Scientist: This site on gas vesicle protein F (GvpF) from Haloferax mediterranei mixes carboxylates, basic side chains and hydrophobic loop residues. How does an antibody cover the greasy parts while satisfying the charges beside them?

The target: MSDNLYTYGVIEQEDIELEIDGVAGAERVYTVDYRTLSAVVSDIDTTDPERTDEDVQVHNTVLQHVLEYDGGRTVVPMSFGMAFKNGRTLKGVMRGARRALRSALNDIEGTVELGVKIITSSEGGVSHDAIRADIGDRLSELSINETENDLFSDRLVVNKSYLVARDRRDDFDAAIDTIEEEYGDELTVQYTGPWAPYNFVDIHIGADQQRGR

The starting Fv: VH: EVQLVESGGGLVKPGGSLRLSCAASGFTFSKYAMHWVRQTPEKRLEWVATISSYASYTYFPDSVKGRFTISRDNAKNSLYLQMNSLRAEDTAVYYCARHTYKDFIKEHRAFDVWGQGTTVTVSS VL: DIVMTQTPLSLSVTPGQPASISCKSSQRLYHSYNEDYLNWYLQKPGQSPQLLIYYVSRRASGVPDRFSGSGSGTDFTLKISRVEAEDVGVYYCMQATHAPETFGGGTKVEIK

Predicted starting complex, target first:
Amino acid sequence: MSDNLYTYGVIEQEDIELEIDGVAGAERVYTVDYRTLSAVVSDIDTTDPERTDEDVQVHNTVLQHVLEYDGGRTVVPMSFGMAFKNGRTLKGVMRGARRALRSALNDIEGTVELGVKIITSSEGGVSHDAIRADIGDRLSELSINETENDLFSDRLVVNKSYLVARDRRDDFDAAIDTIEEEYGDELTVQYTGPWAPYNFVDIHIGADQQRGR
Amino acid sequence: EVQLVESGGGLVKPGGSLRLSCAASGFTFSKYAMHWVRQTPEKRLEWVATISSYASYTYFPDSVKGRFTISRDNAKNSLYLQMNSLRAEDTAVYYCARHTYKDFIKEHRAFDVWGQGTTVTVSS
Amino acid sequence: DIVMTQTPLSLSVTPGQPASISCKSSQRLYHSYNEDYLNWYLQKPGQSPQLLIYYVSRRASGVPDRFSGSGSGTDFTLKISRVEAEDVGVYYCMQATHAPETFGGGTKVEIK
């Protein structure tokens, strides 16, 4: 029986225990406290878990669940594969990163990330710039911030992540619905989330402790 | 069967121009974004240009932006790189490369097919 | 621009022994919930580069399972469980998470 802990993310101090699927076949997700912070963890048998598509999806699903569970909370997400020998080691890493973790929690407080991809029914013809400008203005107005991703397909006219306050989610959802209705079969909207704000947090913790595992 | 063949490399003086071509075969060219990547004499690899499948979008690093342009002719299964105002540091083997195909659910951002390369030498 | 640092610069390996190559990025490579666009290419002597591993850990078509990729954030590793003569060449990592796409400096693998 190992004491290894796989870490999903960090939240404000809170006692959580969930019987849900975790990385590497874990069946429980719970919290380990350090002062005003809690790490969201599972027990695992290694400090070097295999990165598979299935476990990456499990990692993200755990974070989504924690993000929305019991009224929701602010979650600073961790990269896949952050596992530690024991609780003492994890708390040591949290101590070293406490200021950065606090700053991240403050920066994204009360927000979620929403992903939007807009795909046209044709490779060209309709003015993609006009569609981008129309949709861009409408969604940007409802968000705190956004990031834009490169477009590799001519049918992909919008590929953005949006940082949205939780109390503006219904307005954002309604805007997506209105866009789908207005454009009909000309567009397909891929609307994803809510996610912990991966694209709006710049956190690097535990690199030395992770390598030393 | 899938193949990319570059041509148009050669010796050129600083400030000169050169046009590279890449002929594609064995796949549906118009479904793929395409790239140019160069390898310097020191064997470093450097991304140089990207063009979307129907050329609506092009991207360049600052090192070549404004001097290089990328184009394609899907009817001829051909990719081009126009290089202007060439400098000694542009000396390299130039590869065309195919972007991994992906539906719109997940992106993969890799170059899954590479040509054999064509050599560009910029020297006085 | 994200700097990709590979170590070691060269490796001399007895056939059948394992090999490990490190690639470190100057910034995290997160994109959309652990979609780290970190790739590995192999350039065999006299050949063009070929895709070996993409999306950190996914093997390209035809790549033997002795090759595995791992890592996240800023630290990535390519492992070869048992090096064979055909594995000789220069290995490059590449990040495609943040424009411009950038490559590591390469790791030369030789048979001793």

Colleague: All structures and effects on binding here are computed predictions, not measurements. HC and LC mark the antibody's heavy and light chains, each numbered sequentially; residues without either label are the target's.

Scientist: LC Glu101 sits close to the target's Asp150. What does LC E101Y do?

Colleague: It is predicted to strengthen binding, and this design becomes the incumbent, the best so far and the base for further edits. The tyrosine hydrogen-bonds to Asp150 and lies against Phe152, probably replacing repulsion between two acids with attraction.

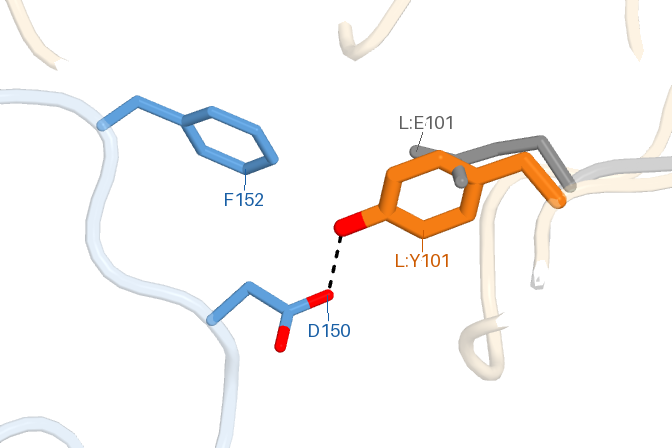
LC E101Y beside Asp150 and Phe152, with the old side chain gray, the new one orange and target residues blue. In every panel, a dashed line is a polar contact in that particular model; the text goes by what most predictions agree on, which may be fewer bonds.

Scientist: LC Arg58 forms a salt bridge with Asp53. What about LC R58N?

Colleague: Predicted binding is about the same, so the incumbent stays. Asparagine hardly reaches Asp53, but HC Lys106 now pairs with that acid, which may compensate.

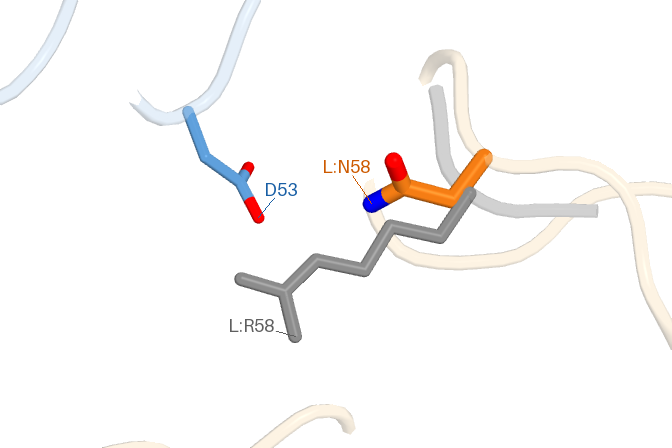
LC R58N beside Asp53.

Scientist: HC Thr50 touches Phe152, while HC Tyr54 rests against Glu123 and Asp154. Suppose HC T50Y comes with HC Y54H?

Colleague: The pair is expected to hurt and is dropped. Both new side chains add hydrogen bonds, yet HC Ala33 and HC Ser52 lose contact with Phe152. The bulkier tyrosine may crowd that ring, though the histidine could also be responsible.

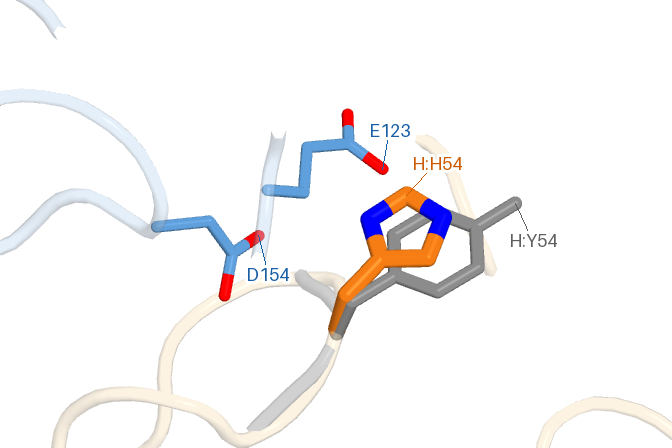
HC Y54H near Glu123 and Asp154, with the old binder laid onto the new pose.

Scientist: HC Ala55 hydrogen-bonds to Asp154 through its backbone, and LC Arg58 still pairs with Asp53. How do HC A55G and LC R58K fare together?

Colleague: This design is expected to be a stronger binder, and both edits carry forward. Both interactions persist, so the contacts don't explain the gain. Glycine might ease the turn around Asp154, but neither edit is tested alone.

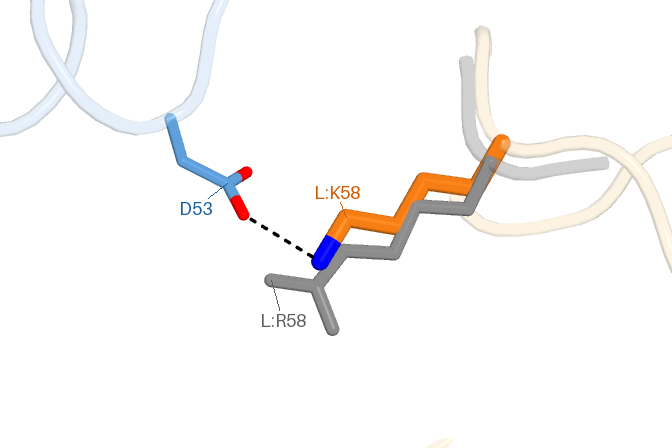
LC R58K beside Asp53.

Scientist: The backbone of HC Ile105 hydrogen-bonds to Lys117. What happens with HC I105L?

Colleague: Little change in binding is expected, and isoleucine stays. Leucine meets Gln190, but both it and HC Phe104 lack the earlier backbone bonds to Lys117, perhaps an even trade.

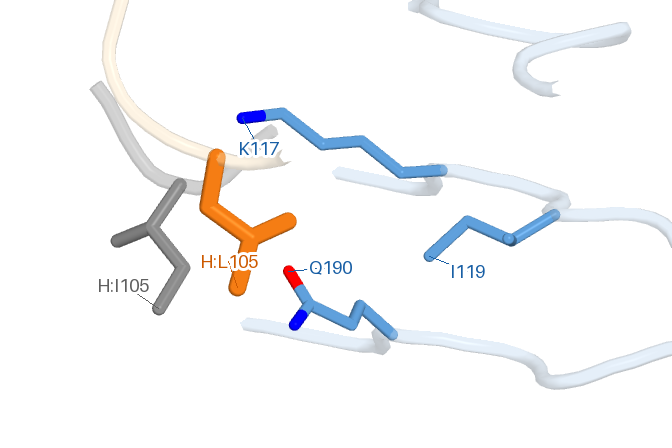
HC I105L among Lys117, Ile119 and Gln190.

Scientist: And HC I105M, starting from that same bond to Lys117?

Colleague: It is predicted to leave binding much as it is, so the incumbent holds. Methionine also exchanges that bond for contact with Gln190, apparently without net benefit.

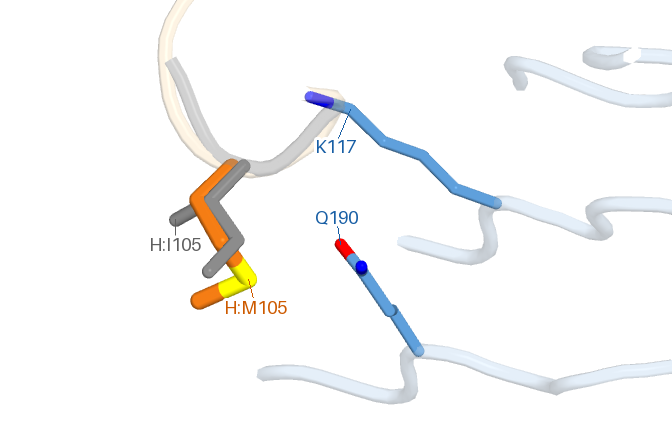
HC I105M near Lys117 and Gln190.

Scientist: HC Gly55 offers its backbone to Asp154. HC Phe104 nestles among Ile119, Ser153, Arg155 and Leu156, with a backbone bond to Lys117. What of HC G55A plus HC F104R?

Colleague: That design is expected to be a far weaker binder and is set aside. It has no reliably modelled position on the target, so new contacts can't be read. Earlier designs tolerate the alanine, making arginine the likelier cause: it would put a charge in a partly hydrophobic patch flanked by basic residues.

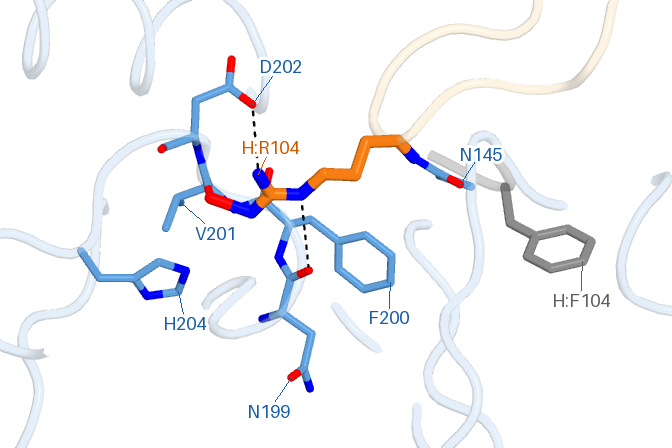
HC F104R with Asn145, Asn199, Phe200 and Asp202, the old binder laid onto the new pose.

Scientist: HC Tyr54 covers Glu123 and Asp154, both acids. How does HC Y54K do?

Colleague: It is predicted to weaken binding greatly, so tyrosine remains. Lysine does form a salt bridge with Glu123, but HC Gly55 loses its bond to Asp154, and HC Tyr57 its bond to the Leu156 backbone. The tyrosine may brace this loop, which would also fit the earlier histidine design.

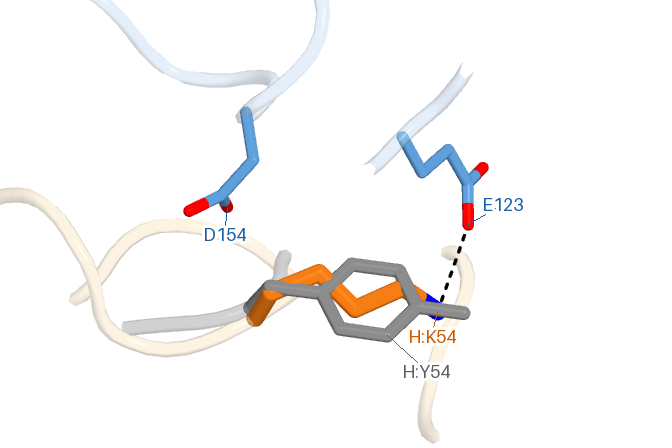
HC Y54K beside Glu123 and Asp154.

Scientist: Back at HC Ile105, with its backbone bond to Lys117, what does HC I105W give?

Colleague: It is expected to help, giving a new incumbent. Tryptophan keeps the bond and spreads over Lys117, Ile119, Thr188 and Gln190, although HC Phe104 gives up some contact. The broad ring plausibly spans a strand surface that leucine and methionine cannot.

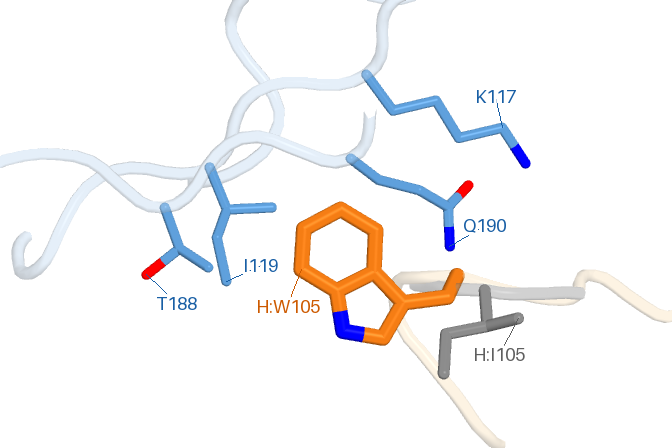
HC I105W among Lys117, Ile119, Thr188 and Gln190.

Scientist: HC Lys102 has no lasting partner on the target, and LC His31 hydrogen-bonds to Asn149. What follows from HC K102H with LC H31T?

Colleague: Binding is expected to stay about level, and neither edit is kept. The new histidine only grazes Phe152. The threonine still touches Asn149 but trades that hydrogen bond for a backbone bond to Asn199, so the changes may cancel.

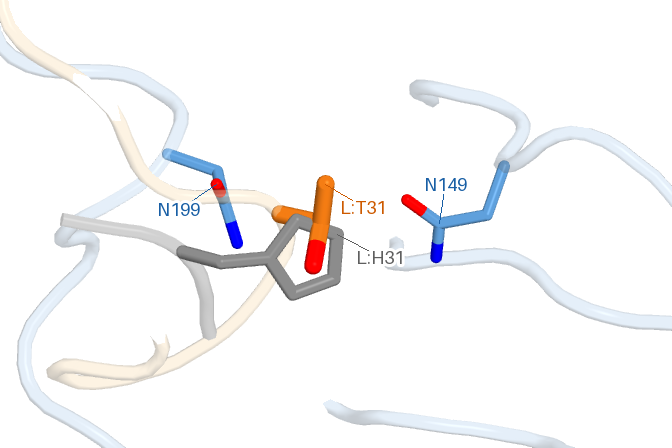
LC H31T near Asn149 and Asn199.

Scientist: HC Ser53 hydrogen-bonds to Asp154 and the Phe152 backbone, and LC Tyr33 to Asn60, Thr192 and Trp195. How about HC S53K with LC Y33L?

Colleague: Together they are expected to hurt badly, and the incumbent stands. The predicted arrangement is too uncertain to assign contacts. Each edit removes a hydroxyl from a hydrogen-bonding position, so either or both could be responsible.

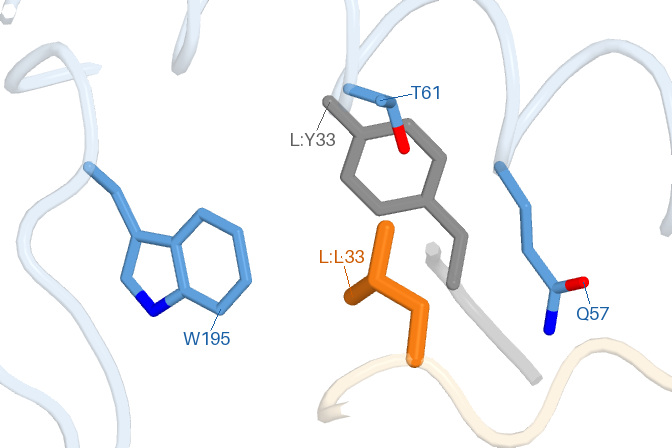
LC Y33L with Gln57, Thr61 and Trp195, the old binder laid onto the new pose.

Scientist: HC Lys102 still lacks a steady contact, and LC Ala99 just brushes Asp150. What do HC K102Y and LC A99R do?

Colleague: They are predicted to strengthen binding, and both join the incumbent. The tyrosine settles against Phe152, Ser153 and Leu156, while the arginine forms a salt bridge with Asp150. HC Phe104 regains its bond to Lys117 as HC Trp105 lets go of Lys117 and Ile119. Added packing, charge pairing or both could explain the gain.

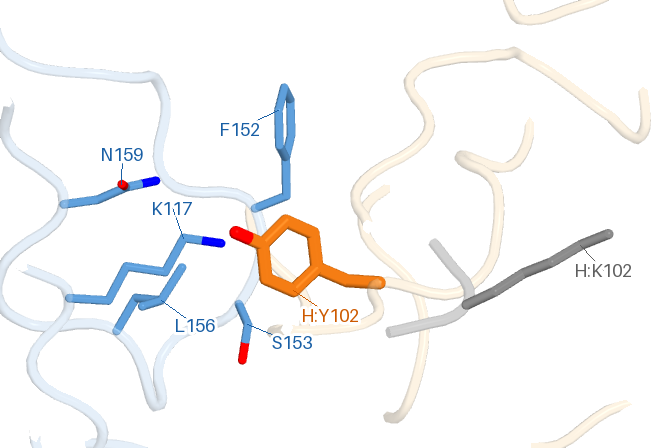
HC K102Y among Lys117, Phe152, Ser153, Leu156 and Asn159.

Scientist: LC Arg28 hydrogen-bonds to the backbones of Tyr198 and Val201, and LC Asp36 pairs with Arg51. And with LC R28L and LC D36A?

Colleague: The design is expected to bind about equally well, so the incumbent is unchanged. Leucine skims Ser79 and Ile203, and alanine scarcely meets Arg51. The lost polar interactions may be worth little because water competes for them.

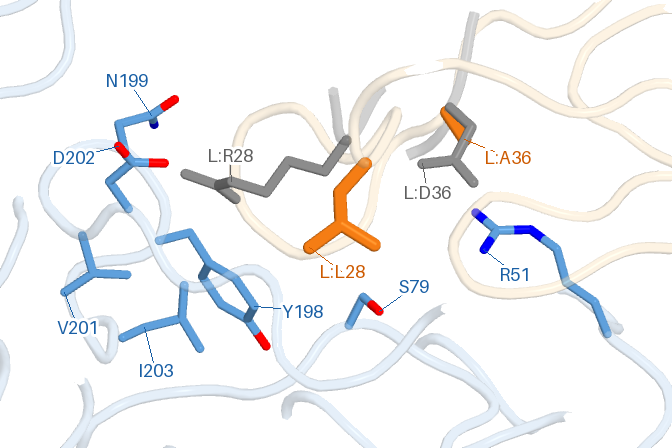
LC R28L and LC D36A with Arg51, Ser79, Tyr198, Val201 and Ile203.

Scientist: HC His99 leans on Phe152. What does HC H99I do?

Colleague: Weaker binding is predicted, so histidine stays. Isoleucine still touches Phe152, but HC Tyr102 and HC Phe104 lose Leu156, and HC Lys106 loses Asp53. Perhaps the branched side chain shifts the loop that carries them.

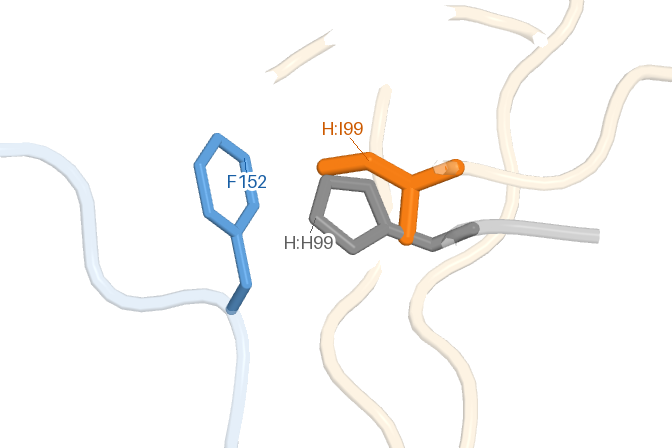
HC H99I beside Phe152.

Scientist: Which design comes out best overall?

Colleague: The one carrying HC A55G, HC K102Y, HC I105W, LC R58K, LC A99R and LC E101Y. It is expected to be a far stronger binder than the start, with a confidently predicted interface.

Its sequences: VH: EVQLVESGGGLVKPGGSLRLSCAASGFTFSKYAMHWVRQTPEKRLEWVATISSYGSYTYFPDSVKGRFTISRDNAKNSLYLQMNSLRAEDTAVYYCARHTYYDFWKEHRAFDVWGQGTTVTVSS VL: DIVMTQTPLSLSVTPGQPASISCKSSQRLYHSYNEDYLNWYLQKPGQSPQLLIYYVSKRASGVPDRFSGSGSGTDFTLKISRVEAEDVGVYYCMQATHRPYTFGGGTKVEIK

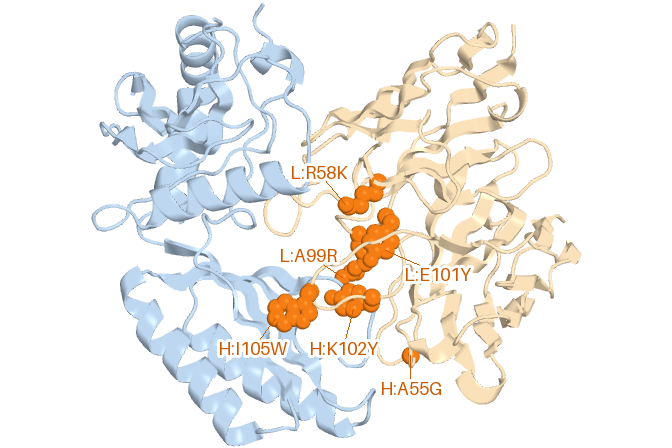
The whole final complex, with the target pale blue, the binder pale orange and side chains that differ from the start as orange spheres.

Scientist: So what does this target want from a binder?

Colleague: The predictions favor a close fit around the loop from Asp150 to Leu156. Asp150 suits a hydrogen-bond donor such as LC Tyr101, and possibly the positive charge of LC Arg99. Asp154 takes backbone and serine hydrogen bonds from HC positions 52 to 56, with tyrosine preferred at HC 54. Rings suit Phe152 and the neighboring surface: HC His99, HC Trp105 and, judging from paired edits, HC Tyr102 and HC Phe104. LC Tyr33 and LC Asn34 hold a second patch around Asn60, though their separate worth is untested, while the LC salt bridges to Arg51 and Asp53 appear replaceable.

The predictions argue against an acid facing Asp150, lysine at HC 54 and isoleucine at HC 99, and less certainly against bulk at HC 50 or HC 53, leucine at LC 33 and arginine at HC 104. An opposite charge seems useful only where the surrounding fit survives.